# A nanobody against a Methylopila toxin

The nanobody covers a mostly helical face of a toxin from Methylopila. Phenylalanines and leucines form a hydrophobic centre, with basic side chains on one flank and acidic ones on the other.

Target sequence: MAYRTTAAAKADLFALFRYGVENFGVAKADAYFSDLLDALDLVSDAPGVGVARPELDPPCRVLFHRLHAIYYGVESDGGVLILRVLHATRDWRRHL

Starting nanobody (VHH): EVQLVESGGGLVQAGGSLRLSCVASGISVSRGMFAWYRQPPGNERDWVATIFEDDTDPADSVKGRFTVSRDNAKNTLYLQMNSLEPEDTATYYCWDSKRSIWGQGTLVTVSS

Folding the sequences together gives this model.
Amino acid sequence: MAYRTTAAAKADLFALFRYGVENFGVAKADAYFSDLLDALDLVSDAPGVGVARPELDPPCRVLFHRLHAIYYGVESDGGVLILRVLHATRDWRRHL
Amino acid sequence: EVQLVESGGGLVQAGGSLRLSCVASGISVSRGMFAWYRQPPGNERDWVATIFEDDTDPADSVKGRFTVSRDNAKNTLYLQMNSLEPEDTATYYCWDSKRSIWGQGTLVTVSS
Repeated sequence: MAYRTTAAAKADLFALFRYGVENFGVAKADAYFSDLLDALDLVSDAPGVGVARPELDPPCRVLFHRLHAIYYGVESDGGVLILRVLHATRDWRRHL
Repeated sequence: EVQLVESGGGLVQAGGSLRLSCVASGISVSRGMFAWYRQPPGNERDWVATIFEDDTDPADSVKGRFTVSRDNAKNTLYLQMNSLEPEDTATYYCWDSKRSIWGQGTLVTVSS
């Protein structure tokens, strides 16, 4: 099943790609981002891989992938909605 | 086989406009993140703009002058370049982030 992204998650993806290009160069940014997109496909294919976080608002699942945390929900039809993609050292409560 | 083929490059005078096309085959431009890059003569490849679904993020150097779009029915990405300057002279490439695939490029020369 394909995933969908919120407006906030899209902004997160654009920001992390731009940051990577500006700070680490095109080649490293491309490799990291390709690997990140594979992780998004993984949560879409197997939504149970992330850790359930029912205490968050909205309640969601979280998969830690290298330097980032992928926050996502599973919809009633089994589809995945990517809520945020945040740097793993950030306070998730301030950004959700 | 998966291919990205750029076209639409050419010689244009400063201040002019040009639209580049990137036709994809074997993959869909409607899904994933795609980007335009450029390589000025004798320099390294620079990022130009990114598109993900219906949203875009242009580099600061081209913001307001370049616009990325796509036509899902034609499986094609576009780069509309306005107010061209000699420093925009480069070979322009489209790129598929998921598969790390580049096209062969199309040369844009902006004369003063």

All structures and binding outcomes here are computed predictions, not measurements. Numbering is sequential along each chain and follows no antibody scheme. Each trial substitutes binder residues in the parent sequence, the best design so far, and is compared with it.

## CDR2 and the basic flank

Trial 1 makes Asp55Thr and Asp57Glu in CDR2, and predicted binding is greatly reduced. In the parent, both aspartates touch target Phe14, with Asp55 forming a salt bridge to target Lys10 and Asp57 to target Arg18. The variant cannot be placed reliably on the target. Either the lost charge or the longer acid could be responsible.

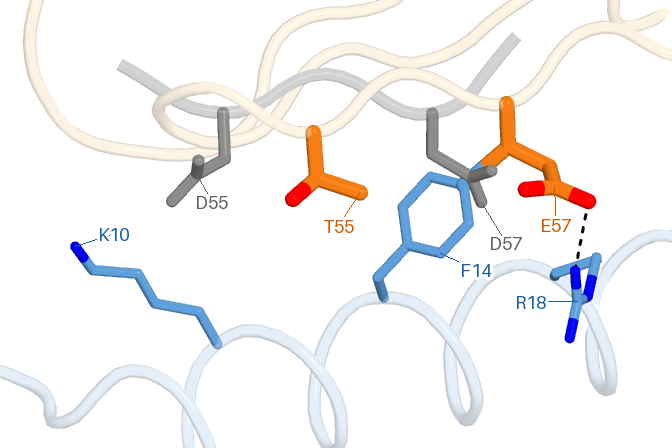
Asp55Thr and Asp57Glu near target Lys10, Phe14 and Arg18, with old side chains gray, new ones orange and target residues blue. Throughout, dashed lines are the polar contacts of just the one model drawn; the description keeps to bonds found in a majority of the models.

Trial 2 combines Glu53Arg and Asp57Ile with Ser97Thr in CDR3. The predicted effect is strongly negative, and the new contacts are uncertain. The acids that paired with target Lys10 and Arg18 are gone from positions 53 and 57, and arginine plausibly suits this basic flank poorly.

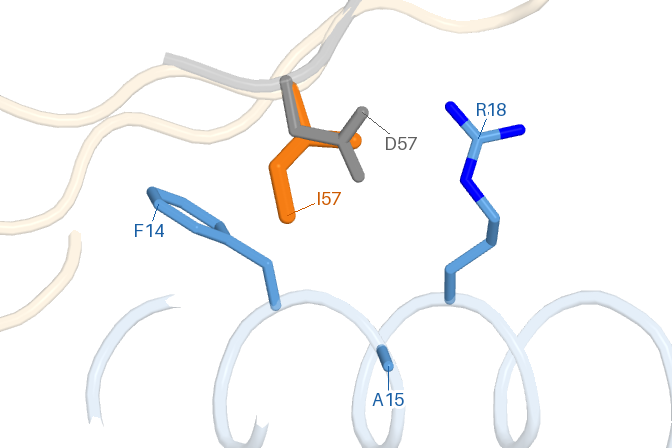
Asp57Ile, laid onto the parent's pose, with target Phe14, Ala15 and Arg18.

With Phe52Met, Asp57Glu and Lys98Met in trial 3, predicted binding is sharply reduced. The parent's Phe52 lies against target Thr5, Lys10, Leu13 and Phe14, while its CDR3 Lys98 pairs with target Asp38 and Asp41. The centre and both flanks are affected at once, and no dependable complex emerges to separate the causes.

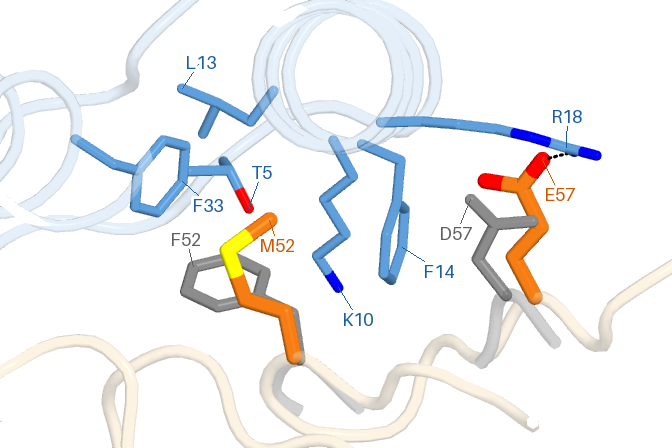
Phe52Met and Asp57Glu with target Lys10, Leu13, Phe14 and Arg18.

## CDR3 and the aromatic centre

Trial 4 makes Ser97Phe alone, and the predicted effect is strongly positive. Serine only grazes target Phe33 and Ser34, whereas phenylalanine rests against target Phe17 and Phe33 and makes a backbone hydrogen bond to Ser34. Burying this aromatic surface likely outweighs the loss of binder Lys98's backbone bond to that serine and binder Met33's contact with target Phe17. The variant becomes the parent sequence.

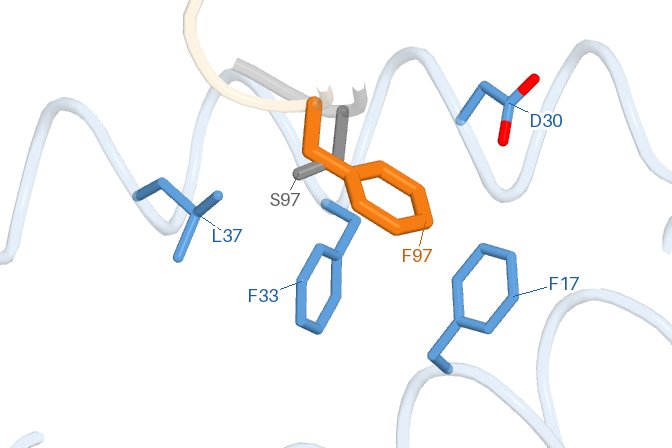
Ser97Phe among target Phe17, Asp30, Phe33 and Leu37.

Trial 5 pairs Asp57Thr with Trp95Phe in CDR3, and predicted binding is greatly reduced. Threonine cannot keep the salt bridge to target Arg18, and phenylalanine shrinks the ring that lay against target Asp30. With no trustworthy model of the complex, either explanation remains open.

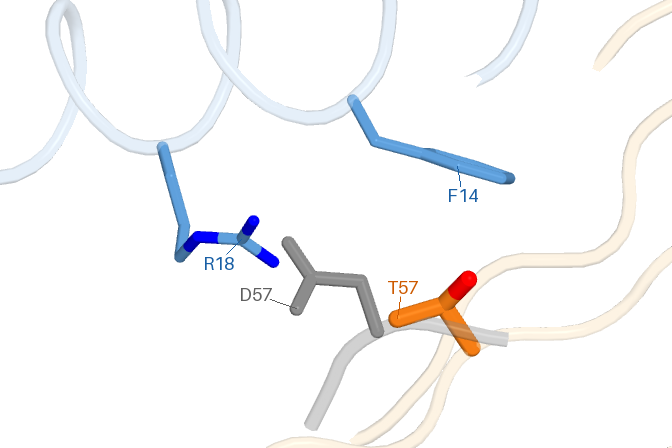
Asp57Thr beside target Phe14 and Arg18.

## The CDR2 tip

In trial 6, Glu53Trp and Ala59Gln have a negative predicted effect. Tryptophan reaches target Tyr3, Thr5 and Leu13 but gives up the salt bridge to Lys10. Binder position 59 only brushes target Arg18 before and after. The added packing may not repay the lost polar interaction.

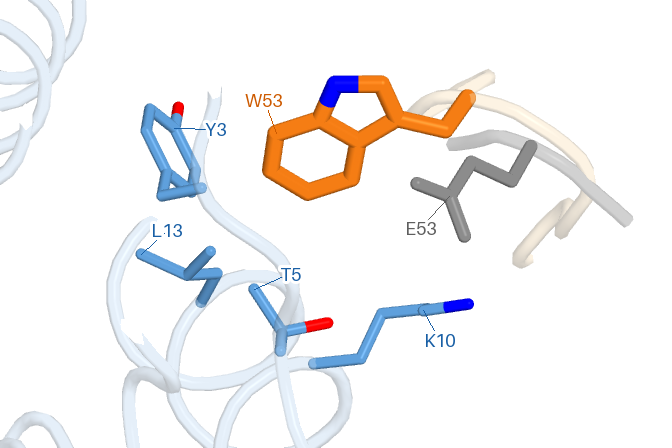
Glu53Trp with target Tyr3, Thr5, Lys10 and Leu13.

Trial 7 introduces Phe52Ile and Glu53Gln, and predicted binding is improved. Isoleucine keeps contact with target Lys10 and Phe14 while releasing Thr5 and Leu13, and binder Met33 shifts from target Phe14 to Leu13 and Leu37. Glutamine holds target Lys10 by a hydrogen bond instead of a salt bridge. A smaller hydrophobe may let the loop settle better, though neither substitution is isolated. Both are carried forward.

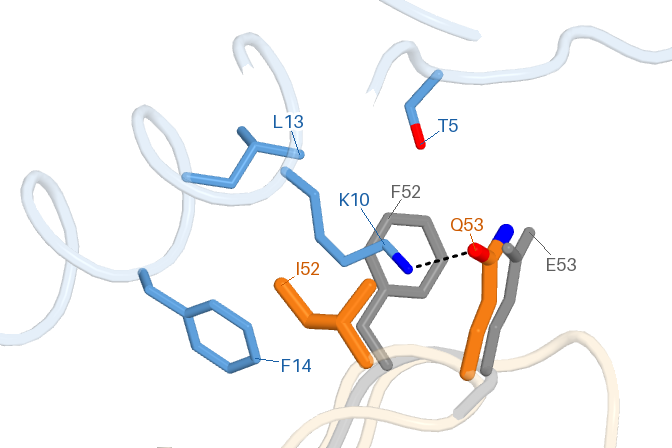
Phe52Ile and Glu53Gln with target Thr5, Lys10, Leu13 and Phe14.

Ile52Leu, in trial 8, reduces predicted binding. Leucine stays on target Phe14 but leaves Lys10 for Leu13 and Phe33, both of which binder Met33 loses. Binder Gln53 switches its hydrogen bond from target Lys10 to Thr5. Since the isomers match in size, branching appears to matter, with leucine displacing a neighbour.

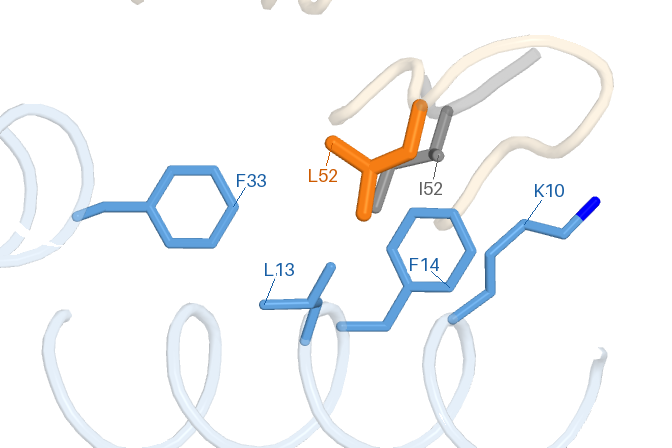
Ile52Leu with target Lys10, Leu13, Phe14 and Phe33.

## CDR2 and CDR3 across the helical face

Trial 9 makes Asp55His and Phe97Tyr, with a strongly negative predicted effect. The variant's placement is unresolved. Histidine removes an acid facing target Lys10, and tyrosine adds a hydroxyl to the ring lying on target Phe17 and Phe33. Either could contribute.

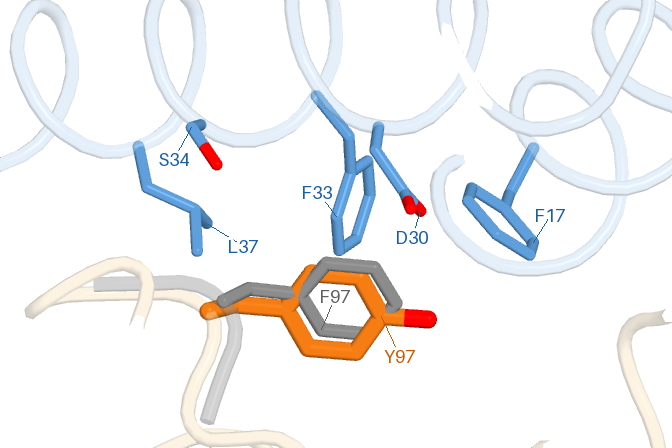
Phe97Tyr with target Phe17, Asp30, Phe33, Ser34 and Leu37.

Trial 10 combines Thr50Ala in CDR2 with Ile52Leu and Phe97His, and predicted binding is greatly reduced. No reliable new contacts are available. Alanine trims a side chain touching target Phe14, leucine is already unfavorable alone, and histidine is probably too polar for the aromatic centre.

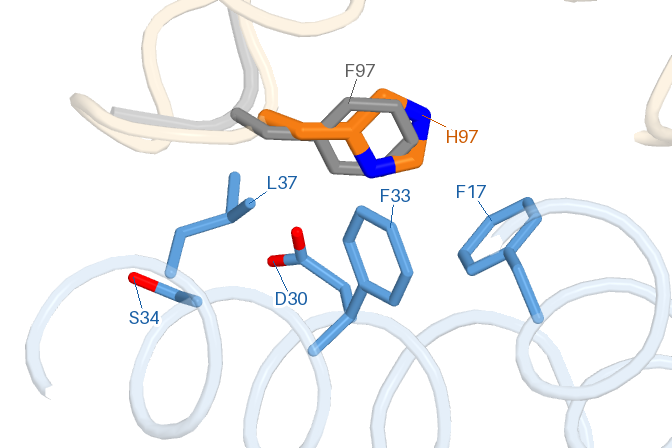
Phe97His with target Phe17, Asp30, Phe33, Ser34 and Leu37.

For Asp55Gly, Asp57Ser and Pro58Tyr in trial 11, the predicted effect is strongly negative. The acids facing target Lys10 and Arg18 disappear, along with the proline whose backbone bonds to that arginine. Lost charge pairing and a looser CDR2 are plausible causes, but the modelled complex is too uncertain to tell.

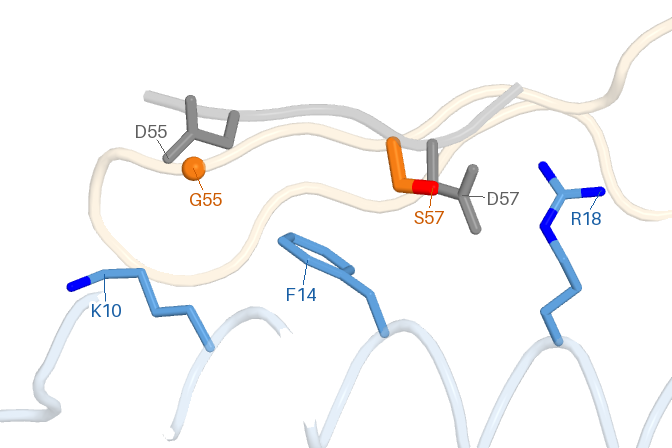
Asp55Gly and Asp57Ser near target Lys10, Phe14 and Arg18.

## CDR3 and the acidic flank

Trial 12 makes Trp95Lys, Arg99His and Ser100Thr in CDR3, and predicted binding is improved. Tryptophan touches and hydrogen-bonds to target Asp30, whereas lysine forms a salt bridge with it. Binder His99 and Thr100 make no lasting target contact, and framework Tyr37 regains contact with target Phe17. The charge pair is a possible cause but is not isolated here. All three substitutions enter the parent sequence.

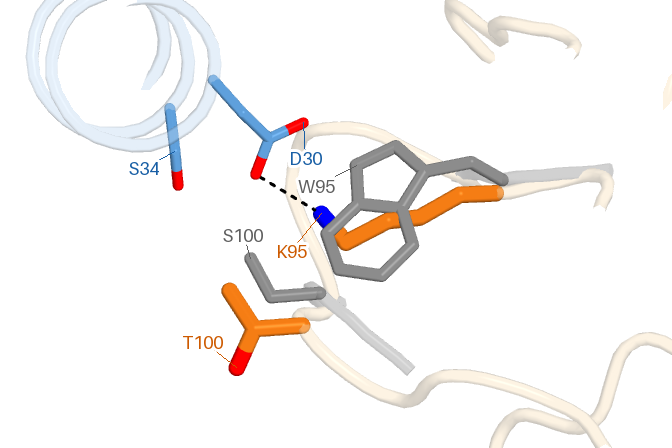
Trp95Lys and Ser100Thr with target Asp30 and Ser34.

## Around the target's phenylalanines

Thr50Phe, in trial 13, has a negative predicted effect. Threonine touches only target Phe14, while the ring also reaches Phe17 and Phe33. However, binder Phe97 loses its backbone bond to target Ser34, and binder Lys98 leaves target Leu37. The extra bulk seems to crowd a patch that CDR3 already occupies.

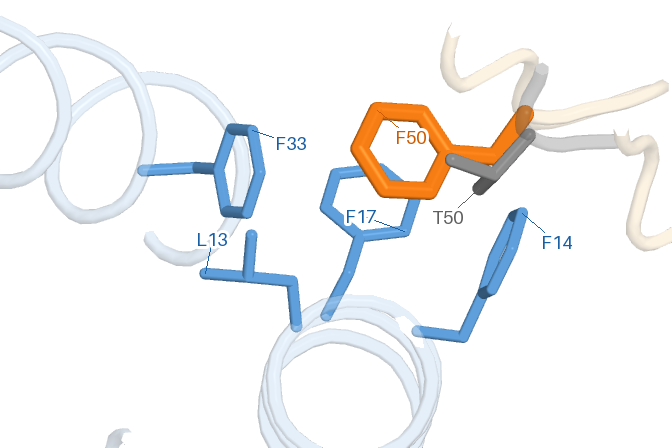
Thr50Phe with target Leu13, Phe14, Phe17 and Phe33.

Trial 14 pairs Thr50Pro with Phe97Asn, and predicted binding is greatly reduced. Proline adds contact with target Phe17, but asparagine keeps only target Phe33, losing Phe17, Leu37 and the backbone bond to Ser34. Binder Tyr37 also loses its hydrogen bond to target Asp30. Removing the ring is a likely cost, and proline may strain the backbone.

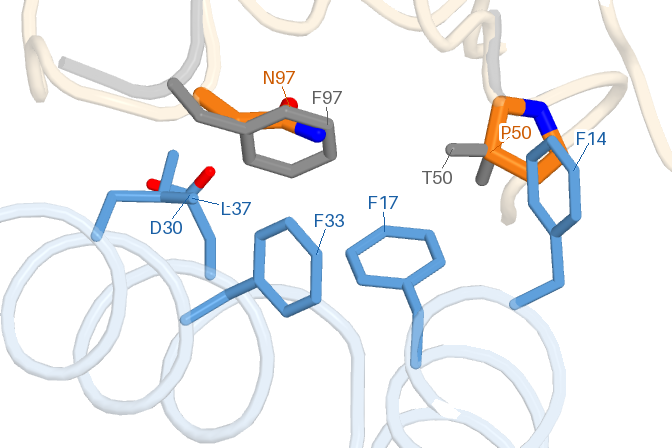
Thr50Pro and Phe97Asn with target Phe14, Phe17, Phe33 and Leu37.

Trial 15 makes Phe97Tyr alone, and the predicted effect is negative. Tyrosine hydrogen-bonds to target Asp30 and stays against Phe33 and Leu37, but loses the backbone bond to Ser34. Both it and binder Tyr37 leave target Phe17. The hydroxyl apparently draws the ring away from a better hydrophobic fit.

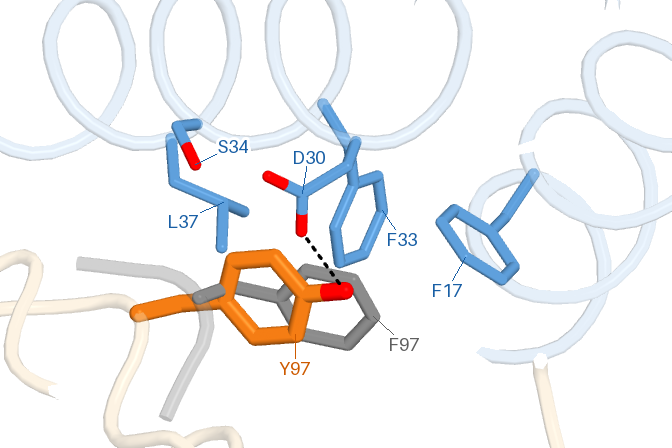
Phe97Tyr among target Phe17, Asp30, Phe33, Ser34 and Leu37.

## The charged edges

Lys95Gly, in trial 16, leaves predicted binding essentially unchanged. The salt bridge to target Asp30 vanishes, while binder Tyr37 shifts its packing from target Phe17 to Asp30. The bridge thus seems dispensable, and the gain in trial 12 may instead reflect removal of tryptophan or the accompanying substitutions. The parent keeps Lys95.

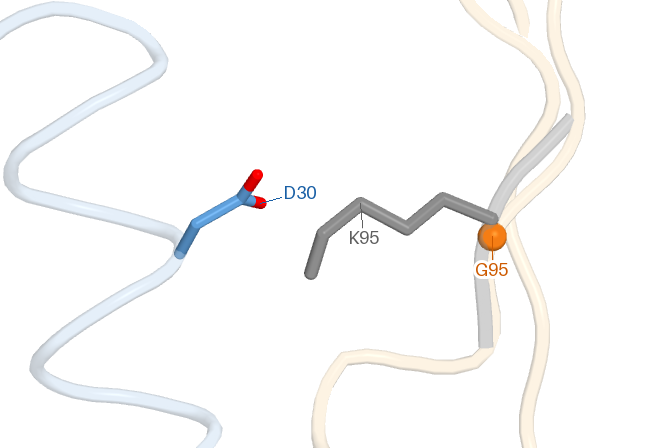
Lys95Gly beside target Asp30.

Trial 17 makes Asp55Glu, and the predicted effect is about neutral. Glutamate still touches target Lys10 and Phe14 but loses the salt bridge to the lysine. Binder Asp54 takes over that pairing, which probably compensates. Asp55 is retained.

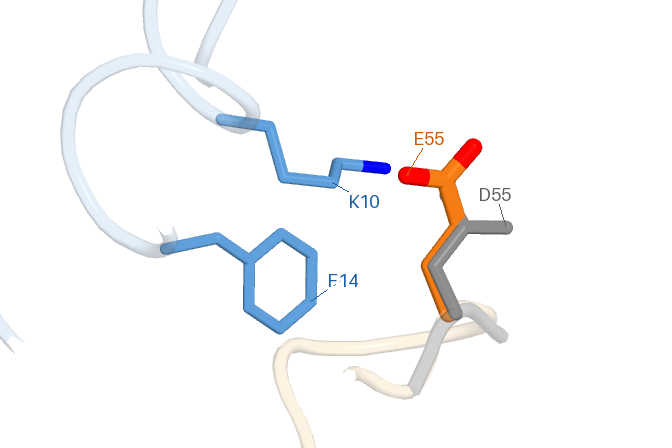
Asp55Glu with target Lys10 and Phe14.

Trial 18 combines Thr50Ser, Lys95His and Thr100Ile, and predicted binding is reduced. Serine still meets target Phe14, histidine replaces the salt bridge to target Asp30 with a hydrogen bond, and isoleucine reaches target Ser34. Binder Phe97 and Lys98 both leave target Leu37, and binder Tyr37 leaves target Phe17. Poorer hydrophobic coverage may explain the result.

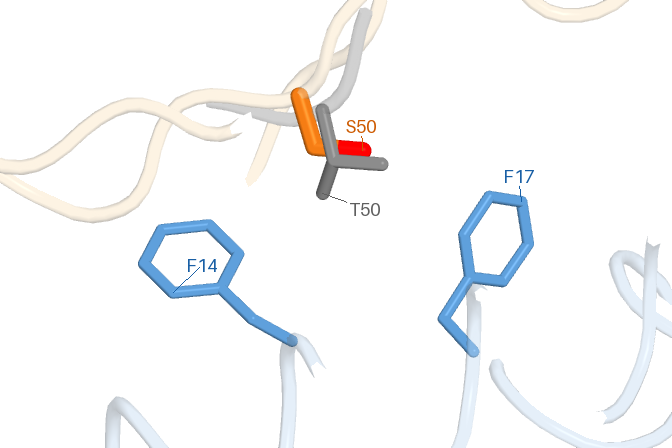
Thr50Ser with target Phe14 and Phe17.

## The whole interface

The best design comes from trial 12 and carries Phe52Ile, Glu53Gln, Trp95Lys, Ser97Phe, Arg99His and Ser100Thr. Its predicted binding is greatly improved over the start, and its interface is modelled with confidence.

Final sequence: EVQLVESGGGLVQAGGSLRLSCVASGISVSRGMFAWYRQPPGNERDWVATIIQDDTDPADSVKGRFTVSRDNAKNTLYLQMNSLEPEDTATYYCKDFKHTIWGQGTLVTVSS

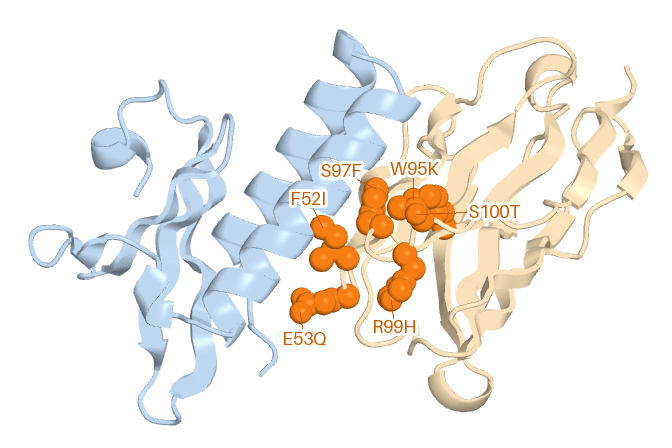
The final complex, with the target pale blue, the binder pale orange and side chains that differ from the start as orange spheres.

The predictions favor a binder that covers the hydrophobic centre without crowding it. The clearest preference is phenylalanine at binder position 97, against target Phe17, Phe33 and Leu37. Compact, beta-branched Thr50 and Ile52 suit target Phe14, while binder Met33, Tyr37 and Trp47, never varied, complete the packing.

On the basic flank, the predictions favor a polar residue at binder position 53, an acid near position 55 for target Lys10, and Asp57 for target Arg18. Every variant lacking Asp57 fares far worse, though it is never changed alone. On the acidic flank, binder Lys98 pairs with target Asp41, and binder position 95 accepts lysine or glycine.

The predictions argue against polar side chains at binder position 97, phenylalanine at 50, leucine at 52, and stripping the acids from 55 and 57. They also caution against any new contact that costs a neighbouring residue its packing.